A nanobody against a Eubacteriales response regulator

An asparagine on one of the target's helices met two loops of the starting nanobody at once, in a site that also offered nonpolar side chains and several positive charges. The target was a Eubacteriales response regulator containing a CheY-like receiver domain and a GGDEF domain, and the sequence used may represent a single domain of it. All structures and outcomes described here were computed, and none was measured.

Target sequence: MSHYLDKLKAGGVDVSGTMDRFMNNEDLYKRILKKFLADTSFSDAAKAKEEGRDEDAQMYIHTLKGVSANLGLTPIFTITDEMMQHFRSDNLEAAYGLFDPLKETYDKFIKLINEI

Starting nanobody, numbered sequentially rather than by an antibody scheme: EVQLVESGGGLVKPGGSLRLSCAASGFTFDDYLLAWFRQAPGKEREFVSAILVNGLTYYVDSVKGRFTISRDNAKNSLYLQMNSLRAEDTAVYYCAALDAGIGKSRPSGYWGQGTLVTVSS

Structure prediction before any mutation:
């Protein structure tokens, strides 16, 4: 297992499950994972929330959930999945209450992915 | 029943263009990482391009700038526009829908049967 996969595992990624999904191709996974640095779904969600565009914010969080699932970023997926449950229950306050923990987790992964 | 069906392959001269399509039935592409792979005669299958749920794309260096991957979730379809084709692009091209990821009960990967692209003078 490459050192960068050890770092991802320490950060909460299910490395073995993720590598199975990428056919155990570590180089492919790393190259596609680096594309996460170009993700705008979190920043778009933050802007939509600030501007009161609640349907857009929900759409961007749903997108971030999907991308985190594609890449095996379990901590981001878990928070965004909970946010989506709140959105579906029309509990906007509870969904937005998770925005700070989401930002903290997201920023940690951006930093981690930059270092690999 | 789940099927991925590629189309658009054929014989083309160097410098030519082809557009590959992949249509899915029995499931939706919406949450899948989608990819094109290719296998030249006597070689192992190799990755060509991918497109993520958020629209971000990745290409191997040998096709970057010549190939364009796109998806249309409403049509449940994946595309590969191939321009400036070279003899080394000759291969069977495969569409793949790779696992939607965490918390999904669906199988981790679906593959098409492939479409042949031949680039020859």
């Amino acid at each position: 297992m490459s050192h960068y996969l050890d770092k991802l595992k320490a950060g909460g990624v299910d490395v073995s499950g993720t590598m199975d999904r990428f056919m155990n191709n570590e180089d492919l996974y790393k190259r596609i994972l680096k594309k996460f640095l170009a993700d705008t779904s979190f920043s778009d969600a933050a802007k939509a929330k600030e501007e009161g565009r609640d349907e857009d914010a929900q759409m961007y969080i749903h997108t971030l959930k999907g991308v985190s699932a594609n890449l095996g970023l379990t901590p981001i997926f878990t928070i965004t999945d909970e946010m989506m449950q709140h959105f579906r229950s029309d509990n906007l306050e509870a969904a937005y209450g998770l925005f700070d923990p989401l930002k903290e987790t997201y920023d940690k992964f951006i930093k981690l992915i930059n270092e690999i | 029943e789940v099927q991925l069906v590629e189309s658009g392959g054929g014989l083309v001269k160097p410098g030519g263009s082809l557009r590959l399509s992949c249509a899915a039935s029995g499931f939706t592409f919406d949450d899948y990482l989608l990819a094109w792979f290719r296998q030249a005669p006597g070689k192992e299958r190799e990755f060509v391009s991918a497109i993520l749920v958020n629209g971000l794309t990745y290409y191997v260096d040998s096709v970057k700038g010549r190939f364009t991957i796109s998806r249309d979730n409403a049509k449940n379809s994946l595309y590969l526009q191939m321009n400036s084709l070279r003899a080394e692009d000759t291969a069977v091209y495969y569409c793949a829908a790779l696992d939607a990821g965490i918390g999904k009960s669906r199988p981790s990967g679906y593959w098409g049967q492939g479409t042949l692209v031949t680039v020859s003078s």

That asparagine, Asn70, formed hydrogen bonds with the backbone of the binder's CDR1 and CDR2 loops. CDR3 reached target Arg21 and Phe77, while the binder's framework residues Phe37 and Trp111 lay against target Met23. Each design was made from the best one so far, called the parent, and compared with it.

Leu56Asp replaced a CDR2 leucine that rested on target Lys35 and Ala38. Predicted binding went down. The aspartate found no steady partner, and binder Asn54 lost its hydrogen bond to target Asp39. A salt bridge appeared between binder Asp61 and target Arg31, but apparently could not make up for the losses.

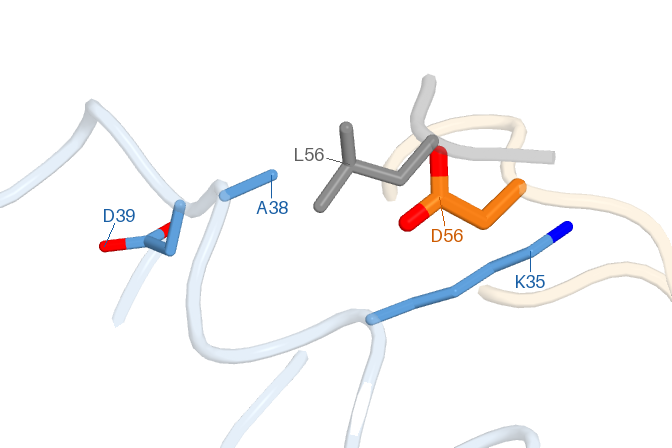
Leu56Asp is shown with the old side chain in gray, the new one in orange, and target Lys35, Ala38 and Asp39 in blue. Here and below, any dashes link polar atoms that lie close in one sampled model; only those that persist from model to model count as bonds in the text.

Asp31His changed a CDR1 residue whose backbone bonded to target Asn70. With histidine in place, the binder was expected to bind about as well as before. The ring lay against target His62 and the backbone bond disappeared, which suggested an even trade. The substitution was not kept.

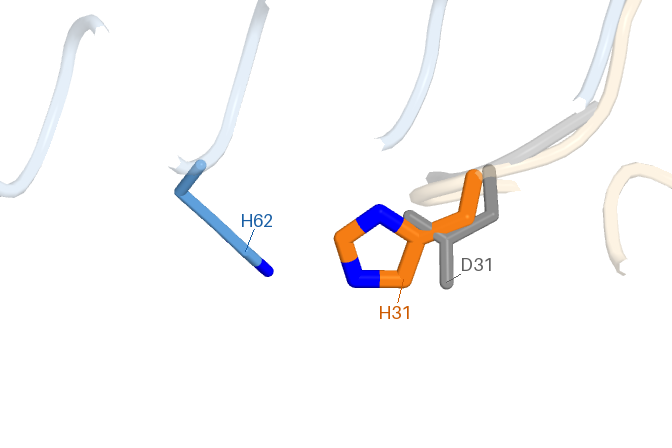
Asp31His is shown beside target His62.

Asp99Gly removed a CDR3 side chain that formed a salt bridge with target Arg21. Here the prediction was for stronger binding, and this design became the parent. Gly99 only grazed target Arg21 and Asn70, while binder Leu52 gained contact with target Val67 and binder Thr57 lost its backbone bond to target Lys35. Glycine may have let the loop settle more comfortably, and an exposed salt bridge often yields little because both charges must shed water.

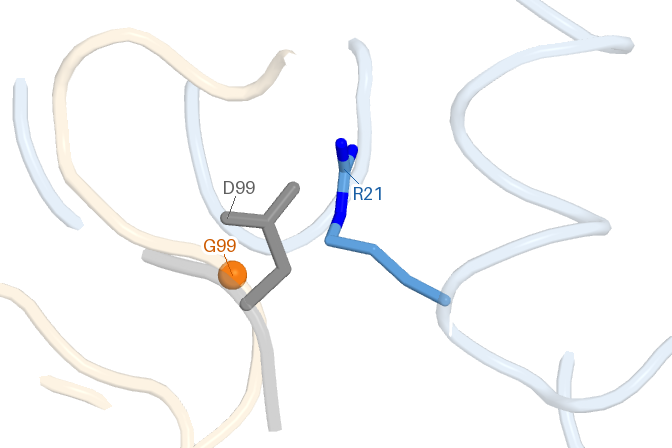
Asp99Gly is shown beside target Arg21.

Asn54Ser shortened a CDR2 residue that bonded to target Asp39 and touched Val67. Computed binding stayed put, and so did the parent. Serine merely brushed target Thr63 and Val67, and neighboring binder leucines lost some packing, so the bond to Asp39 seemed dispensable.

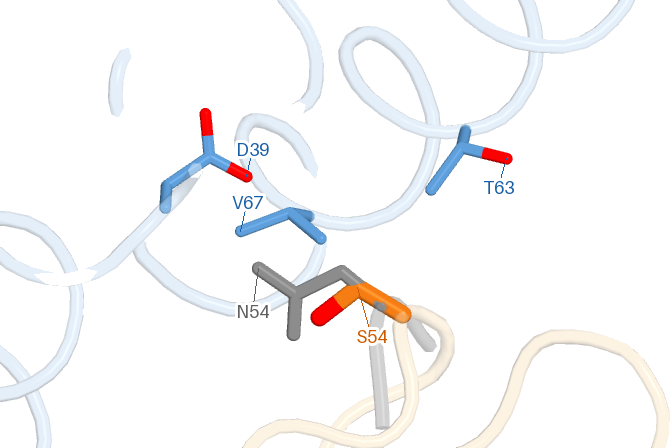
Asn54Ser is shown with target Asp39, Thr63 and Val67.

Ser105Ile altered a CDR3 position with no steady contact with the target. With isoleucine there, modelled binding was about the same, and the parent was retained. The new side chain also found no partner, presumably leaving its nonpolar surface unused.

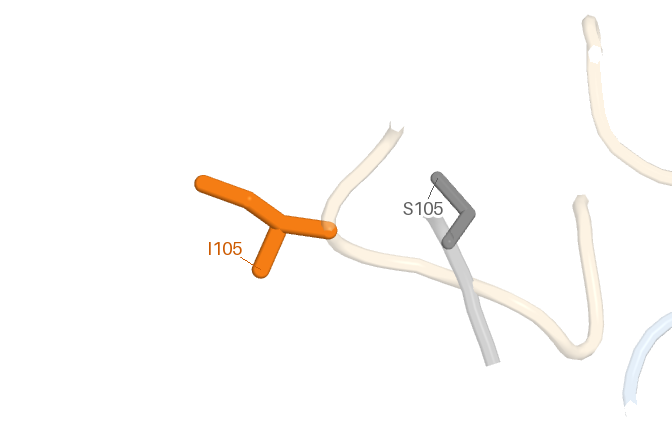
Ser105Ile is shown with no target residue near enough to draw.

Leu33Phe enlarged a CDR1 residue seated against target Phe22 and Asn70. The prediction was for weaker binding. Phenylalanine kept both partners, reached target Ile32 and added a backbone bond to Asn70, while binder Leu52 lost target Val67. The ring may have crowded its neighbors, although the contacts alone did not explain the decline.

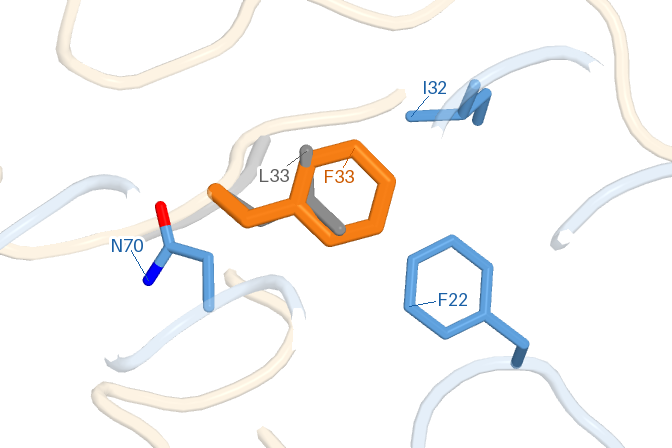
Leu33Phe is shown with target Phe22, Ile32 and Asn70.

Asn54Trp, Tyr58Thr, Arg106His and Pro107Tyr came together. In CDR2, Asn54 had met target Asp39 and Val67, and Tyr58 had covered target Leu28, Arg31 and Ile32; the two CDR3 residues had no steady partners. Predicted binding fell. Trp54 lay on target Asp39, Thr63 and Val67 without the hydrogen bond, Thr58 touched target Arg31 and Lys35, Tyr107 reached target Arg21, and His106 remained free. Binder Leu33 and Phe37 lost their packing against target Asn70 and Met23, respectively, a possible cost that could not be assigned to any one substitution.

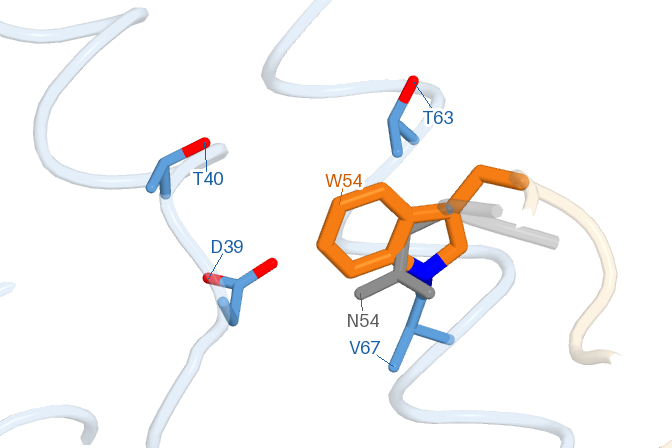
Asn54Trp is shown with target Asp39, Thr40, Thr63 and Val67.

Another design combined Leu52Ile and Asn54Arg in CDR2 with Leu98Glu and Gly101Ala in CDR3. Leu52 had nestled among target Ile32, Val67 and Leu71, and Asn54 had bonded to target Asp39, while Leu98 and Gly101 skimmed target Arg21 and Ala69. With these in place, the binder was predicted to bind far worse. No reliable pose emerged, so contacts could not explain the result.

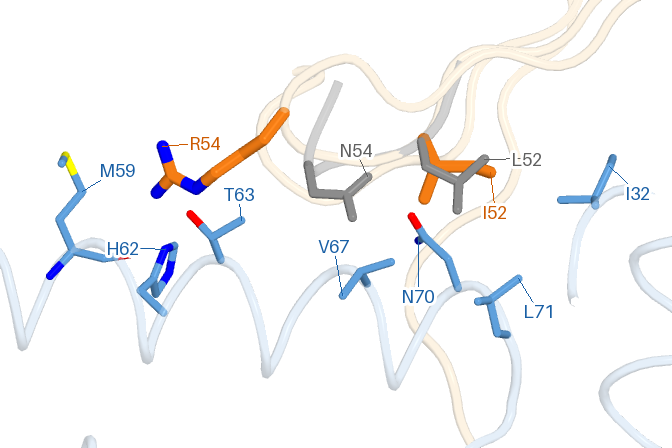
Leu52Ile and Asn54Arg are laid onto the parent's pose, near target residues including Ile32, Thr63, Val67 and Leu71.

Ala50Trp, Leu52Ile and Thr57Tyr in CDR2 were combined with Arg106Tyr. Beside Leu52 and its nonpolar partners, Ala50 had lightly touched target Ile32 and Thr57 target Lys35, whereas Arg106 had no partner. The prediction was for much weaker binding. Trp50 pressed on target Leu28, Ile32 and Lys35, and Ile52 exchanged target Ile32 for Asn70; neither tyrosine gained anything. Tryptophan may have been too bulky for an alanine's place, but its effect was not isolated.

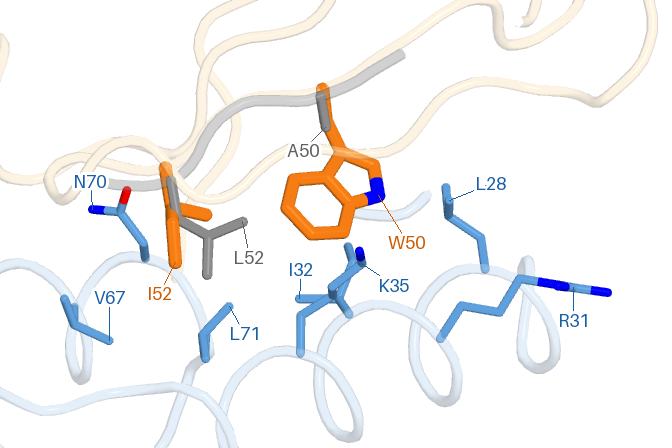
Leu52Ile and Ala50Trp are shown with target residues including Leu28, Ile32, Lys35 and Val67.

Gly109Pro changed a CDR3 residue that made no lasting contact with the target. Predicted binding went up, and the design became the parent. Proline settled against target Met23 and binder Phe47 gained target Ile32, although Leu52 lost target Val67 and Leu71, and binder Val53 lost its bond to Asn70. The ring probably helped by covering the methionine and stiffening the loop.

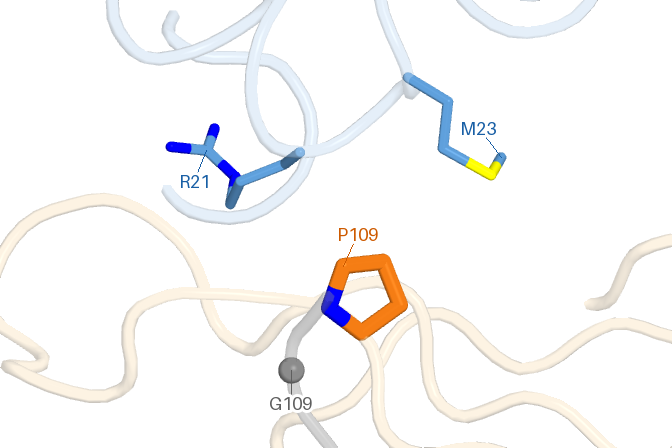
Gly109Pro is shown with target Arg21 and Met23.

Asp31His, Gly99Tyr, Ala100Trp and Gly103Trp were introduced together. The first three positions had bonded through their backbones to target Asn70, and Gly103 had grazed target Phe77. With these larger residues, the binder was expected to bind far worse. His31 kept its bond and met target His62, but positions 99 and 100 lost theirs, and Tyr99 only brushed target Arg21. Both tryptophans reached Phe77, with Trp100 also spreading over target Asp14, Arg21, Ala69 and Thr74, while binder Ile102 lost target Ala69, Gly72 and Thr74. The combined bulk likely displaced CDR3.

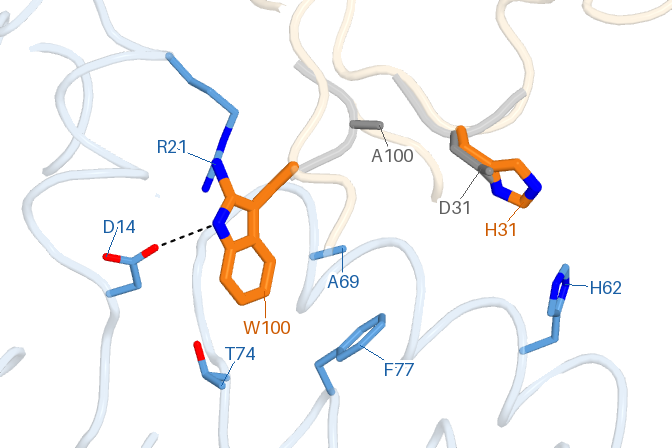
Ala100Trp and Asp31His are shown with the old binder laid onto the new pose, near target residues including Arg21, His62, Ala69 and Phe77.

Leu52Phe enlarged the CDR2 leucine, which now rested on target Ile32. The computed result was weaker binding. The ring touched target Lys35, Val67 and Leu71 as well as Ile32, so the extra contact may have come at the price of a strained fit.

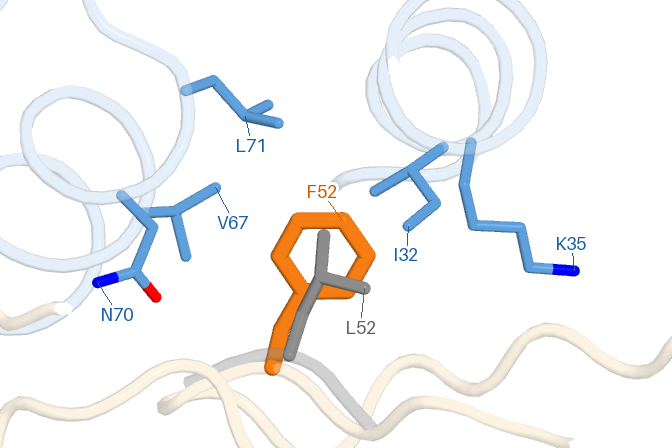
Leu52Phe is shown with target Ile32, Lys35, Val67, Asn70 and Leu71.

Leu98Thr replaced a CDR3 leucine in glancing contact with target Arg21 and Met23. Modelled binding went down. Threonine bonded to the backbone of Arg21, while binder Phe47 lost target Ile32. Loose nonpolar cover near the methionine was perhaps worth more than the new hydrogen bond.

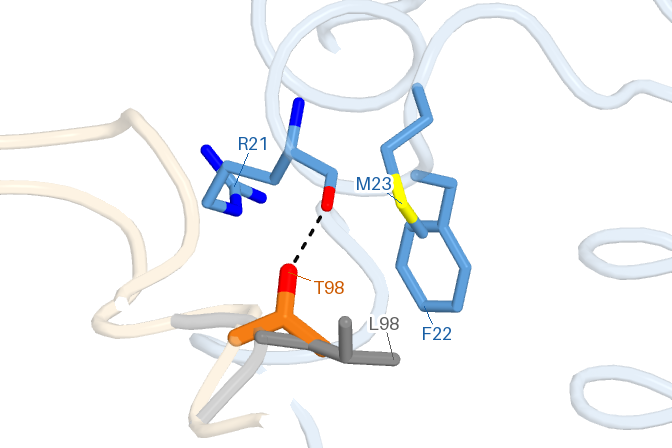
Leu98Thr is shown with target Arg21, Phe22 and Met23.

Gly103Ala added a methyl group where CDR3 skimmed target Phe77. With alanine in place, predicted binding was about the same, and the parent stood. The contact remained slight, and binder Leu52 gained target Val67 as binder Phe47 lost target Ile32, changes that may have cancelled.

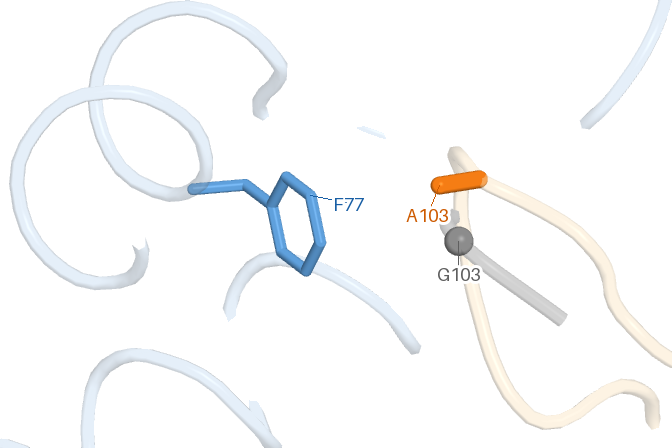
Gly103Ala is shown beside target Phe77.

Leu52Asp put a charge where leucine lay on target Ile32. The prediction was for much weaker binding. Aspartate held no steady contact, and binder Leu33, Phe47 and Asn54 lost packing against target Asn70, Ile32 and Val67, respectively. This nonpolar patch probably offered a carboxylate nothing to replace the water around it.

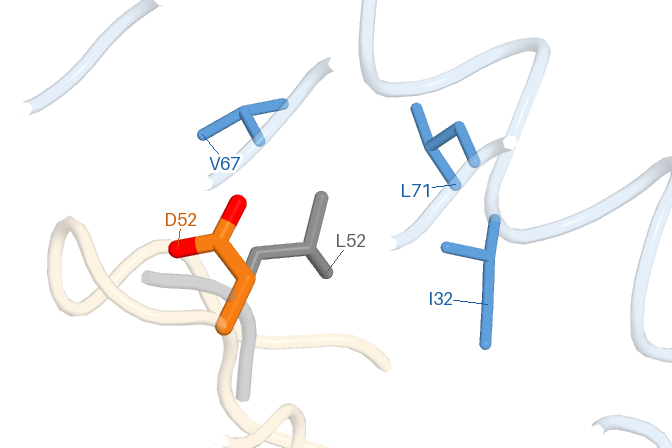
Leu52Asp is shown with target Ile32, Val67 and Leu71.

Tyr32Phe, Tyr58Asp, Ala100Arg and Pro107Gly spanned all three binder loops. Tyr32 had grazed target Asn70, Tyr58 had rested on target Arg31 and Lys35, Ala100 had bonded to Asn70 through its backbone, and Pro107 had no partner. Predicted binding rose, and all four were kept. Asp58 formed a salt bridge with target Arg31 and lay against Ile32 and Lys35, while that arginine also gained packing from binder Phe47 and a backbone bond from binder Tyr59. Phe32 and Arg100 preserved the earlier contacts, and Gly107 brushed target Asp20 and Arg21. The network around Arg31 was a plausible cause, though no substitution was tested alone.

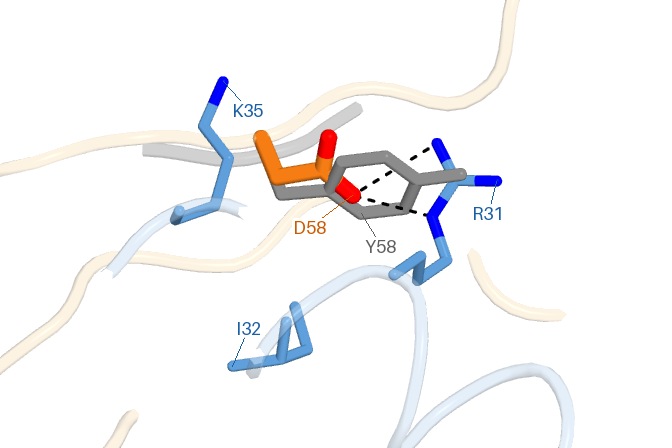
Tyr58Asp is shown with target Arg31, Ile32 and Lys35.

This design was the best overall and was predicted to bind far better than the starting nanobody, with a confidently modelled interface. It carried Tyr32Phe, Tyr58Asp, Asp99Gly, Ala100Arg, Pro107Gly and Gly109Pro.

Final sequence: EVQLVESGGGLVKPGGSLRLSCAASGFTFDDFLLAWFRQAPGKEREFVSAILVNGLTDYVDSVKGRFTISRDNAKNSLYLQMNSLRAEDTAVYYCAALGRGIGKSRGSPYWGQGTLVTVSS

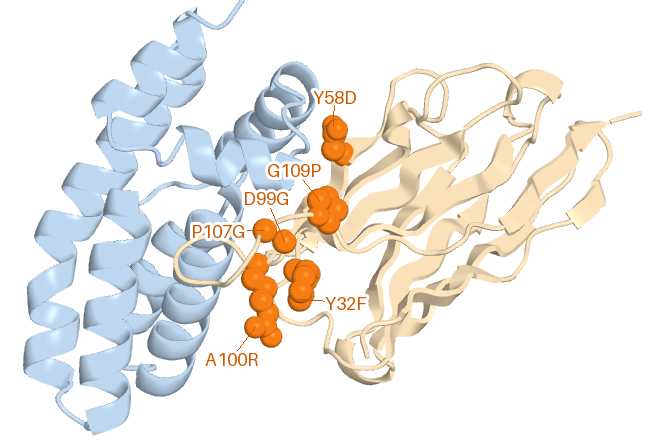
The whole final complex is shown with the target in pale blue, the binder in pale orange, and side chains that differ from the start as orange spheres.

The predictions favored a binder that held target Asn70 through the backbone at positions 31, 99 and 100, with glycine at 99. They favored nonpolar cover for target Met23 from binder Phe37, Pro109 and Trp111, leucines at binder positions 33, 52, 56 and 98, and Ile102 seated on target Ala69, Gly72, Thr74 and Phe77. Aspartate at 58, facing target Arg31, was favored as part of a group, while the side chains at 31, 54, 103 and 105 tolerated the single substitutions tried. The predictions argued against aspartate at 52 or 56, phenylalanine at 33 or 52, threonine at 98, and combinations that loaded CDR2 or CDR3 with large aromatic residues, even where these made new contacts.